The target was a DUF4258 domain-containing protein.

Target sequence: MAIVERIKGSLKIIIWRRHARREAEDENISESMLEDALRKEFVLVEHYPQDPYGEGALVIVFIDGKPVHMVLSPRESLCYLVTVYVPDPARWDPTFTRRKRK

Starting antibody Fv, with heavy (HC) and light (LC) chains each numbered sequentially: VH: DVQLVESGGGLVQPGGSRKLSCSASGFTFSDAAMHWVRQAPEKGLEWVAYIGRGSESQYYADTVKGRFTISRDDPKNTLFLQMTSLRSEDTAMYYCVRDSSTLTGAVMDFWGQGTTLTVSS VL: DIVMTQATSSVPVTPGESVSISCRSSKSLERRYGSTKLYWFLQRPGQSPQLLIYRASYRYSGVPDRFSGSGSGTAFTLTISRLEAEDVGVYYCMQSIHRPYTFGAGTKLELK

In silico complex, binder last:
């Protein structure tokens, strides 16, 4: 099963890692807004098949036009939210889905 | 077209209370996080309080924690700062300040003209 | 709390010259995956502060291109080229990487 479908099936229960919660708070992103956006629509940015903590992915949502990146680690019926950040426009293309070289 | 208009300042005795208001227009108020920032006479800027969208989070500077309460009434496009146990060091111009919700990552991108609070006996 | 230090409190200036204002932070303002959380504000005499520079080096909408920001980590600079008389006032740096958000003490530009 593709990583996107595994994520979609895991979003009923989202387990926030402590650092992800702190990052969202520091970026003024409420947990409910982020979870609602994630369950509504996300785009895969990068796939991490060999993460030490299990298969994961970087995804993007937009919250009122703000790009938000999340590292997700899905399990069968739940998903770990490992990190949250607002991507730096200097490091990403205009869609925030591809890294800039150099 | 963006406007932030503070009111409610004036003269208050030490130990007194006061509620500041900020009327917002020209943007979707409910989508913005808001701050209060103050500036004592002939001094620099001090962040006072933050309130997130939907009032989901509030944060305070240690100097005001326990005495000040930030709140918002989104249907009325109004931000509030309830102040109690006022001290002379709370004397300042108080600014209502918006956080942008754009792709740019700008914060504190619009400031009101301020309202002056004077705490004196 | 992150301390923001502007070592120079006042700079006498002449229109047409270039001037630089320094700001240091007690901790890095870089996010591992995100933007630099350093901002510059100008407060002209009798006015509210206005945002000039966000993310250390990006001009806010409507800010003239004679204003530029640079730096990273813990050391930052605002540069004004071809200074105009209306650029006088107090310049503040601010960080938003961690609460409480903190400002430098300000650097005043005033005409000689």
């Amino acid at each position: 099963m593709a990583i996107v479908e595994r994520i979609k099936g895991s979003l009923k229960i989202i387990i926030w890692r402590r650092h992800a919660r702190r990052e969202a708070e520091d970026e003024n992103i409420s947990e409910s807004m982020l979870e609602d956006a994630l369950r509504k629509e996300f785009v895969l940015v990068e796939h991490y098949p060999q993460d030490p903590y299990g298969e994961g992915a970087l995804v993007i949502v937009f919250i009122d036009g703000k790009p938000v990146h999340m590292v997700l680690s899905p399990r069968e019926s739940l998903c770990y939210l490992v990190t949250v950040y607002v991507p730096d426009p200097a490091r990403w293309d205009p869609t925030f889905t591809r890294r800039k070289r150099k | 077209d963006v406007q932030l208009v503070e009111s409610g300042g004036g003269l208050v005795q030490p130990g007194g209370s006061r509620k500041l208001s900020c009327s917002a227009s020209g943007f979707t108020f409910s989508d913005a996080a808001m701050h209060w920032v103050r500036q004592a006479p002939e001094k620099g800027l001090e962040w006072v309080a933050y309130i997130g969208r939907g009032s989901e989070s509030q944060y305070y500077a240690d100097t005001v924690k326990g005495r000040f309460t930030i709140s918002r009434d989104d249907p009325k496009n109004t931000l509030f700062l309830q102040m109690t146990s006022l001290r002379s060091e709370d004397t300042a111009m108080y600014y209502c300040v918006r956080d942008s919700s754009t792709l740019t990552g700008a914060v504190m991108d619009f400031w009101g003209q301020g309202t002056t609070l004077t705490v004196s006996s | 709390d992150i301390v923001m230090t502007q070592a120079t409190s006042s700079v006498p200036v002449t229109p047409g010259e270039s001037v630089s204002i320094s700001c240091r932070s007690s901790k890095s303002l870089e996010r591992r995956y995100g933007s630099t959380k350093l901002y510059w504000f100008l407060q002209r005499p009798g006015q509210s502060p206005q945002l000039l520079i966000y993310r250390a080096s990006y001009r806010y909408s409507g800010v003239p291109d004679r204003f530029s920001g640079s730096g990273s980590g813990t050391a930052f600079t605002l540069t004004i080229s071809r200074l105009e008389a209306e650029d006088v006032g107090v310049y503040y740096c601010m960080q938003s990487i961690h609460r409480p958000y903190t400002f430098g003490a300000g650097t005043k530009l005033e005409l000689k």

Every structure and binding outcome described here was computed, and none was measured.

## Mutant 1: LC Y33I and LC Y101E

Combining LC Y33I in CDR-L1 with LC Y101E in CDR-L3 was predicted to be severely damaging. In the parent, LC Y33 packed against target Y85 and LC Y101 hydrogen-bonded to target N28. The mutant could not be placed reliably, so its contacts were unknown. Losing the rings or adding a carboxylate near the target's acidic residues might have been responsible. The starting design remained the parent.

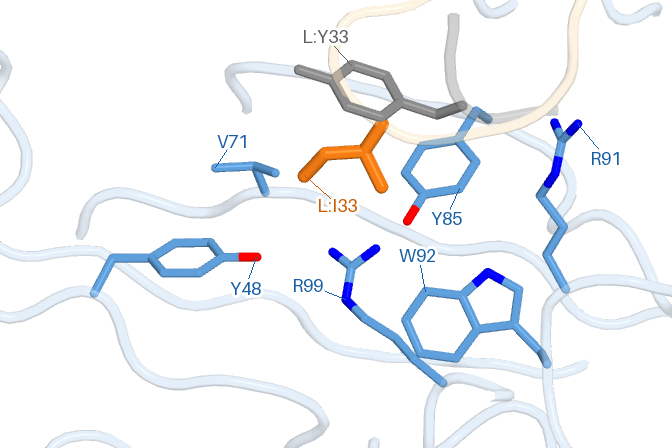
LC Y33I near target Y48, V71, Y85 and R91, with the old side chain gray, the new one orange and target residues blue. These views use one predicted model apiece and draw its polar contacts as dashes; the text goes by what most predictions agree on, which may be fewer bonds.

## Mutant 2: HC D99L and HC S101T

With HC D99L and HC S101T, both in CDR-H3, the design ranked higher and became the parent. HC D99 had lacked a steady contact, and HC S101 had only grazed target K66. Now HC L99 packed against target N28 and formed a backbone hydrogen bond with it, while HC T101 hydrogen-bonded to N28 and packed against K66.

The pose shifted, giving HC D31 and HC A33 backbone hydrogen bonds to target N28 and moving HC Y50 onto target E25, while contacts with target D64 and R91 were lost. Enclosing N28 and removing a negative charge near an acidic surface plausibly helped, although neither change was tested alone.

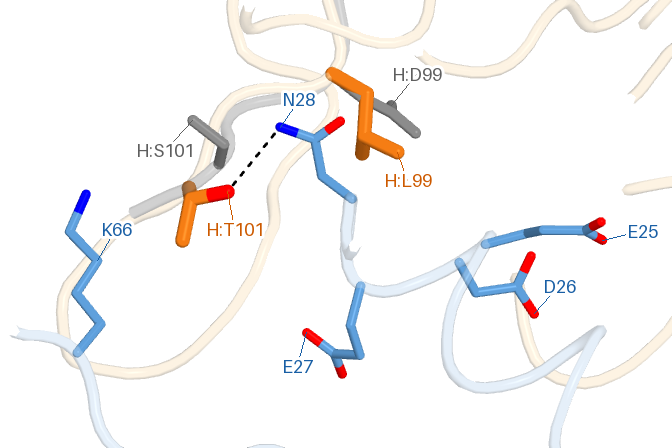
HC D99L and HC S101T near target E25 to N28 and K66, with the old binder laid onto the new pose.

## Mutant 3: HC L99N and HC G105K

The CDR-H3 pair HC L99N and HC G105K was far inferior by the score and was discarded. HC L99 had rested on target N28, and HC G105 had lain at the edge of contact with target E27 and V86. No dependable pose emerged. Asparagine offers less nonpolar surface than leucine, and lysine may not have fitted the space left by glycine.

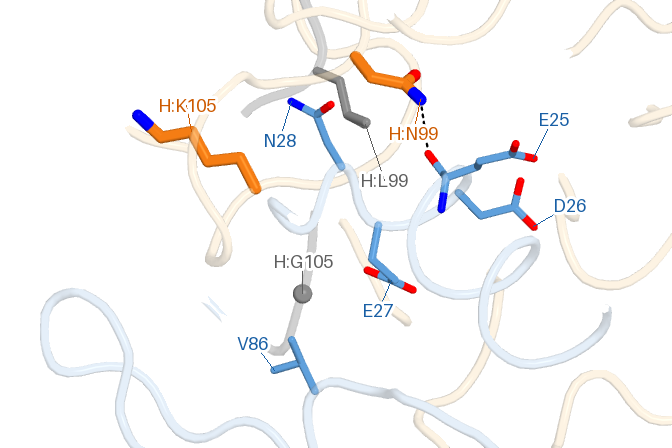
HC L99N and HC G105K near target E25 to N28 and V86.

## Mutant 4: HC D31N and HC Y59F

HC D31N in CDR-H1 and HC Y59F in CDR-H2 were together predicted to be tolerated, without displacing the parent. HC N31 retained the backbone hydrogen bond to target N28. HC F59, lacking the hydroxyl, lost both the hydrogen bond and the packing with target E25. Those contacts were either dispensable or offset, since LC R99 now packed on E25 and LC K37 gained a salt bridge to target E23.

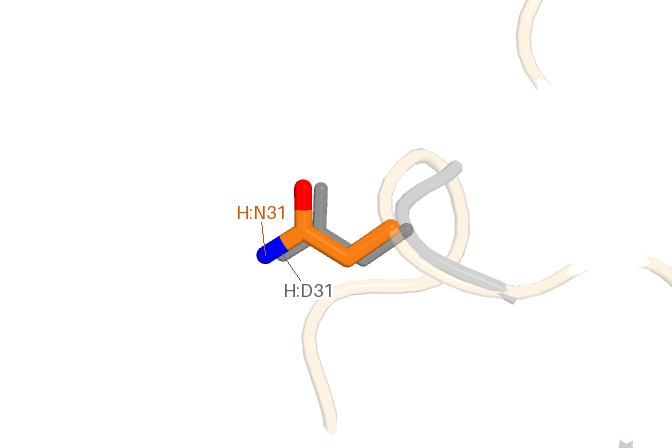
HC D31N, with no target residue close enough to be drawn.

## Mutant 5: HC A32H

The single CDR-H1 change HC A32H was expected to give a stronger binder and was carried forward. Histidine, like alanine, made only marginal contact with target N28. Elsewhere, LC K37 gained a salt bridge to target E23, and HC L99 lost its backbone hydrogen bond to N28. These contacts did not clearly explain the gain, which may have come indirectly from loop packing.

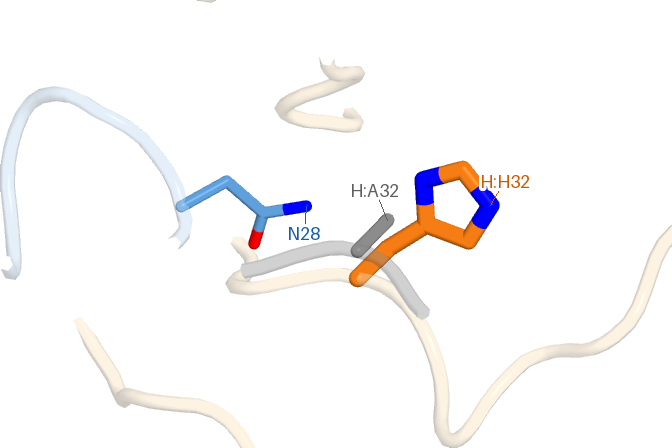
HC A32H beside target N28.

## Mutant 6: LC K37R

Predicted affinity was essentially unchanged by LC K37R in CDR-L1, and the parent was kept. Lysine had formed salt bridges with target E23 and E27, whereas arginine reached only E27. HC Y50 also lost its hydrogen bond to the target E25 backbone, and LC Y101 its packing on target D26. Either cation appeared adequate against this acidic helix.

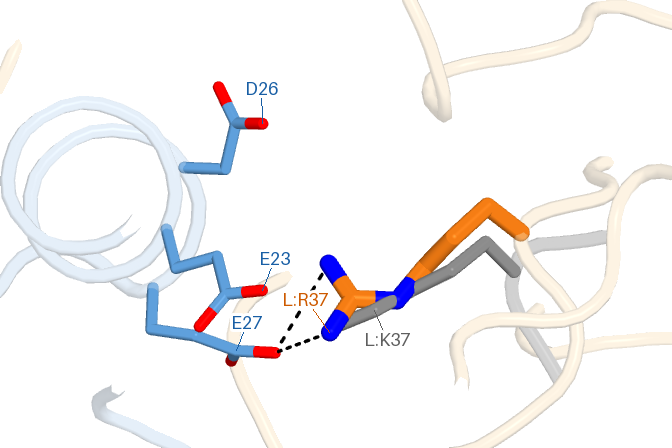
LC K37R near target E23, D26 and E27.

## Mutant 7: HC E56S and LC G34S

The mutant carrying HC E56S in CDR-H2 and LC G34S in CDR-L1 ranked level with the parent and was not retained. HC E56 had packed against target S30 and hydrogen-bonded to the backbone of target E31, close to that residue's like charge. Serine gave up these contacts along with the repulsion. LC S34 packed against target Y85, which glycine had scarcely reached, and LC R55 gained a salt bridge to target E27. Gains and losses may have cancelled.

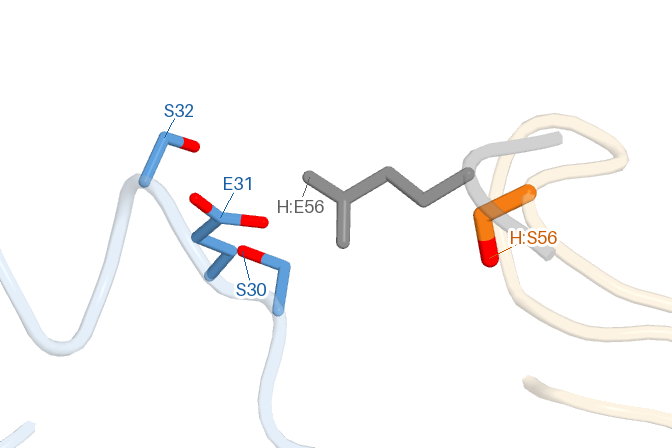
HC E56S near target S30, E31 and S32.

## Mutant 8: HC D31E

HC D31E in CDR-H1 was predicted to be neutral, leaving the parent in place. Glutamate made the same backbone hydrogen bond to target N28 as aspartate and asparagine had, suggesting that the main chain mattered more here than the side chain.

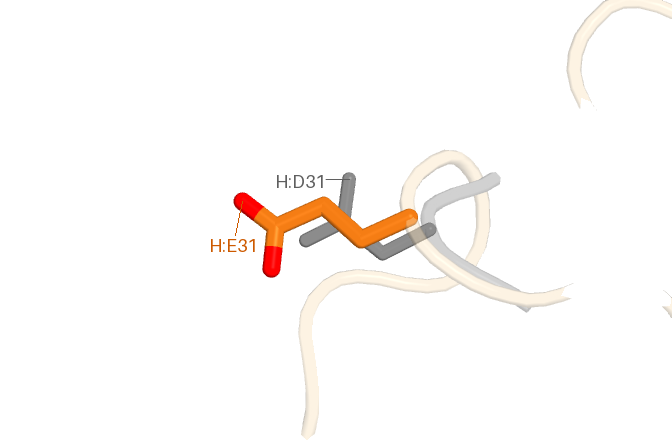
HC D31E, with no target residue near enough to appear.

## Mutant 9: HC Y50K and LC Y33M

HC Y50K in CDR-H2, together with LC Y33M in CDR-L1, was expected to give a much weaker binder and was rejected. HC K50 kept the hydrogen bond to the target E25 backbone and added a salt bridge to target D26, but lost tyrosine's packing on E25. LC M33 packed against target L58 and Y85, where tyrosine had covered V71, T83 and Y85. The new charge pair seemingly could not compensate, though the loss could not be assigned to either change.

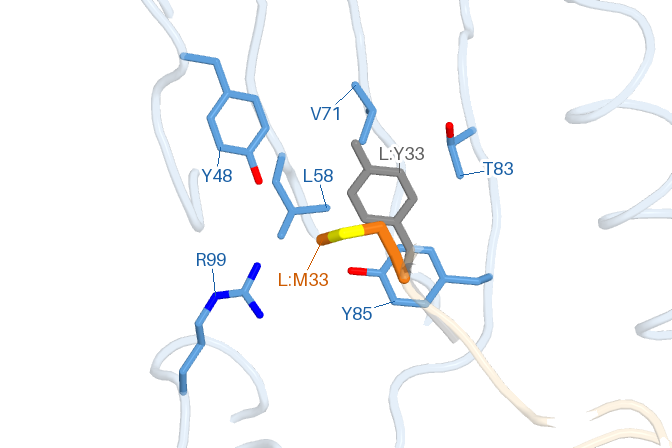
LC Y33M near target L58, V71, T83 and Y85.

## Mutant 10: HC R53Y and LC G34K

Pairing HC R53Y in CDR-H2 with LC G34K in CDR-L1 lowered predicted affinity sharply, so the parent stood. HC R53 had packed against target N28 and M33 and hydrogen-bonded to the N28 backbone. Tyrosine kept that bond, added another to N28, and packed along target N28 to S30. LC K34 gained a salt bridge to target E23 and packing on Y85. These additions did not explain the result, although HC E56 lost its hold on target S30 and E31, perhaps displaced by the nearby ring.

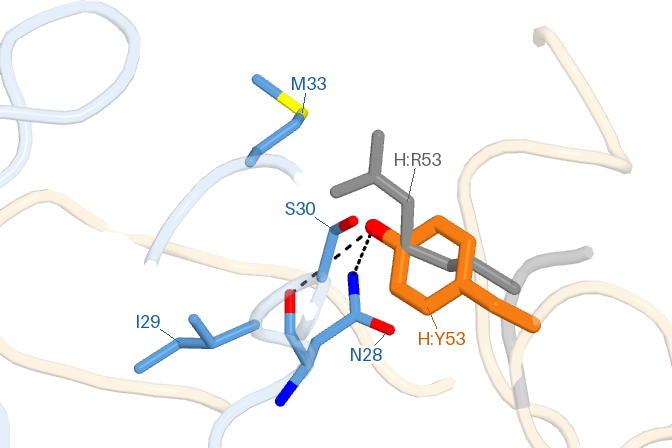
HC R53Y near target N28, I29, S30 and M33.

## Mutant 11: HC L99M and HC G105A

The CDR-H3 changes HC L99M and HC G105A gave a mutant that ranked lower and was set aside. Methionine still packed against target N28, and alanine, like glycine, only brushed target E27 and V86. HC T101 and HC L103 gained contacts with target K66 and P67, respectively, but the salt bridge from LC K37 to target E23 disappeared. The loop may have preferred leucine's branched shape or glycine's backbone freedom.

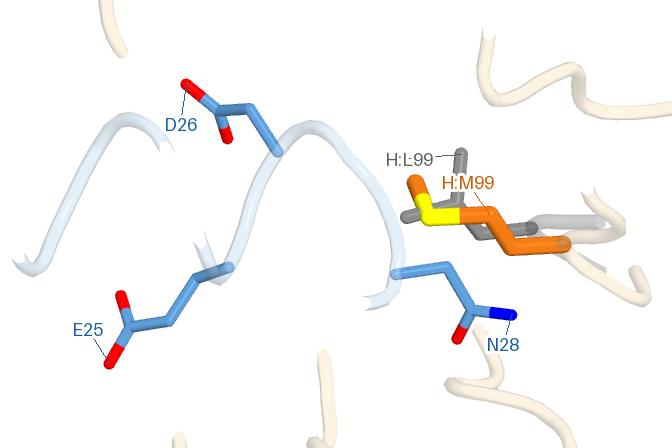
HC L99M near target E25, D26 and N28.

## Mutant 12: HC A106N

On its own, HC A106N in CDR-H3 was predicted to be highly damaging, and it was dropped. Alanine had packed against target E27 and formed a backbone hydrogen bond with it. Asparagine packed against target D26 instead, and HC G105 took over the bond to E27. HC T101 lost its contacts with target N28 and K66, and LC R31 came near the like-charged target R22. The larger side chain probably forced the loop out of its close fit.

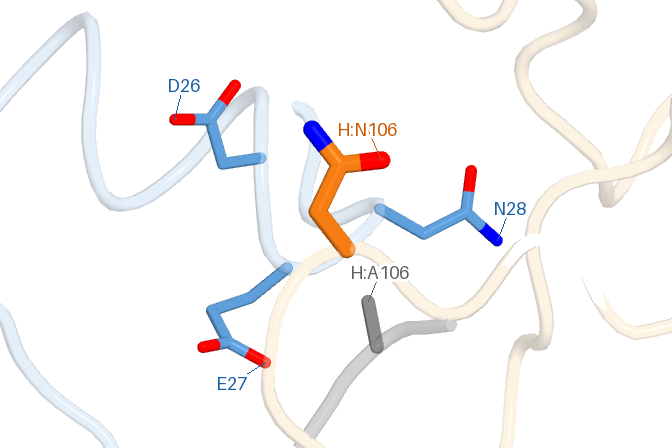
HC A106N near target D26, E27 and N28.

## Mutant 13: HC L99Q and HC T101D

HC L99Q with HC T101D, both in CDR-H3, ranked far below the parent, which was retained. Glutamine hydrogen-bonded to the backbone of target E25 and D26, and aspartate formed a salt bridge with target K66. Both positions, however, let go of target N28, and HC Y50 and HC E56 also lost contacts. The new polar pairings appeared a poor exchange for the grip on N28.

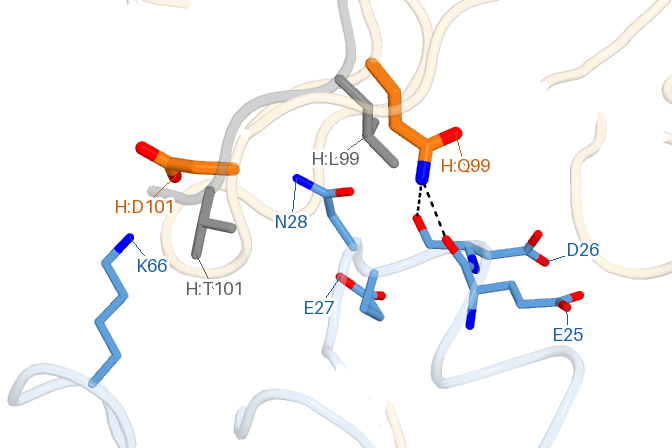
HC L99Q and HC T101D near target E25 to N28 and K66.

## Mutant 14: HC L99M and HC T101V

When HC L99M was combined with HC T101V in CDR-H3, predicted affinity was much lower, and neither change was kept. Methionine packed against target D26 as well as N28. Valine, similar to threonine in shape but without its hydroxyl, packed against target N28 and K66 but lost the hydrogen bond to N28. The drop exceeded that of mutant 11, which shared HC L99M, suggesting that the hydroxyl mattered.

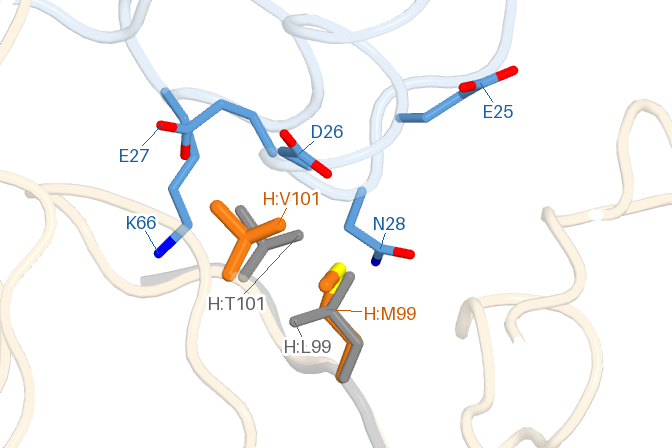
HC L99M and HC T101V near target E25 to N28 and K66.

## Mutant 15: HC Y59L and LC Y33S

HC Y59L in CDR-H2 and LC Y33S in CDR-L1 were jointly superior by the score, and this mutant became the parent. Leucine largely withdrew from target E25, which HC Y59 had packed against and hydrogen-bonded to. LC S33 gave up packing on target V71 and T83, kept Y85, and gained a backbone hydrogen bond to target R91. HC R53 also regained a salt bridge to target D64. Smaller side chains may have let the loops settle differently, but their contributions were not separated.

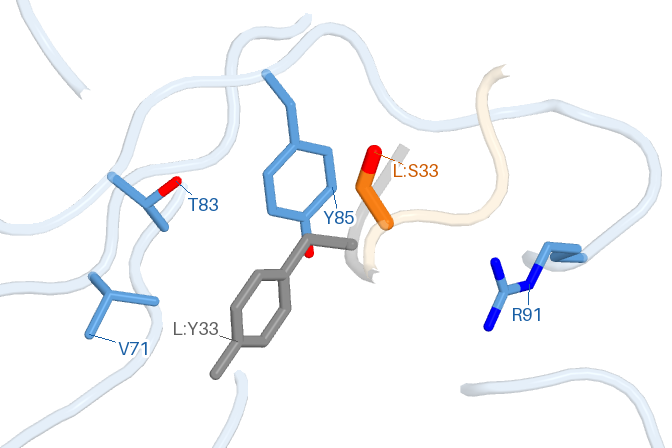
LC Y33S near target V71, T83, Y85 and R91.

## Mutant 16: HC T101S and LC S33Y

The reversions HC T101S in CDR-H3 and LC S33Y in CDR-L1 left the ranking about the same and were not adopted. HC S101 preserved the hydrogen bond to target N28, consistent with a role for the hydroxyl, and packed against target K66. LC Y33 recovered packing on target V71 and T83 but lost the bond to R91, while LC R31 lost its salt bridge to target D26. Serine at LC 33 therefore seemed inessential.

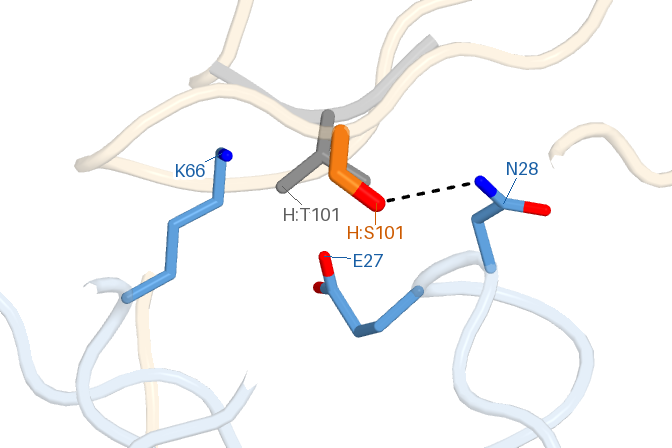
HC T101S near target E27, N28 and K66.

## The design and its target

Mutant 15 was the best design overall and ranked far above the start, with a confidently predicted interface. It carried HC A32H, HC Y59L, HC D99L, HC S101T and LC Y33S.

Final sequence: VH: DVQLVESGGGLVQPGGSRKLSCSASGFTFSDHAMHWVRQAPEKGLEWVAYIGRGSESQLYADTVKGRFTISRDDPKNTLFLQMTSLRSEDTAMYYCVRLSTTLTGAVMDFWGQGTTLTVSS VL: DIVMTQATSSVPVTPGESVSISCRSSKSLERRSGSTKLYWFLQRPGQSPQLLIYRASYRYSGVPDRFSGSGSGTAFTLTISRLEAEDVGVYYCMQSIHRPYTFGAGTKLELK

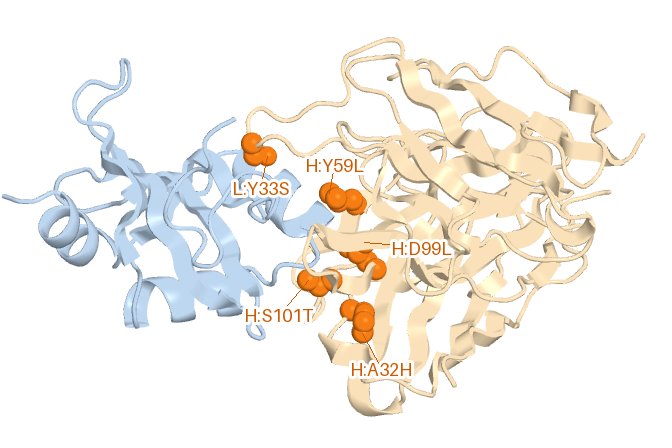
The final complex, with the target pale blue, the binder pale orange and side chains that differ from the start as orange spheres.

The predictions favored a binder that enclosed target N28, using the backbones of HC D31 and HC A33, the side chain of HC R53, leucine at HC 99 and a small hydroxyl-bearing residue at HC 101. Histidine was preferred to alanine at HC 32. The target's acidic E23, E25, D26 and E27 were met by cations at LC 31, LC 37 and LC 99, tyrosines at HC 50 and LC 101, and a compact alanine at HC 106. At the margins, HC R53 and LC R55 paired with target D64 and D88, and either serine or tyrosine at LC 33 could pack against target Y85.

The predictions argued against enlarging HC A106 and, less directly because the changes were paired, against replacing HC L99, HC G105, HC Y50, HC R53 or LC Y101, or removing the hydroxyl at HC 101. New salt bridges did not rescue mutants that gave up the close fit around target E25 to N28.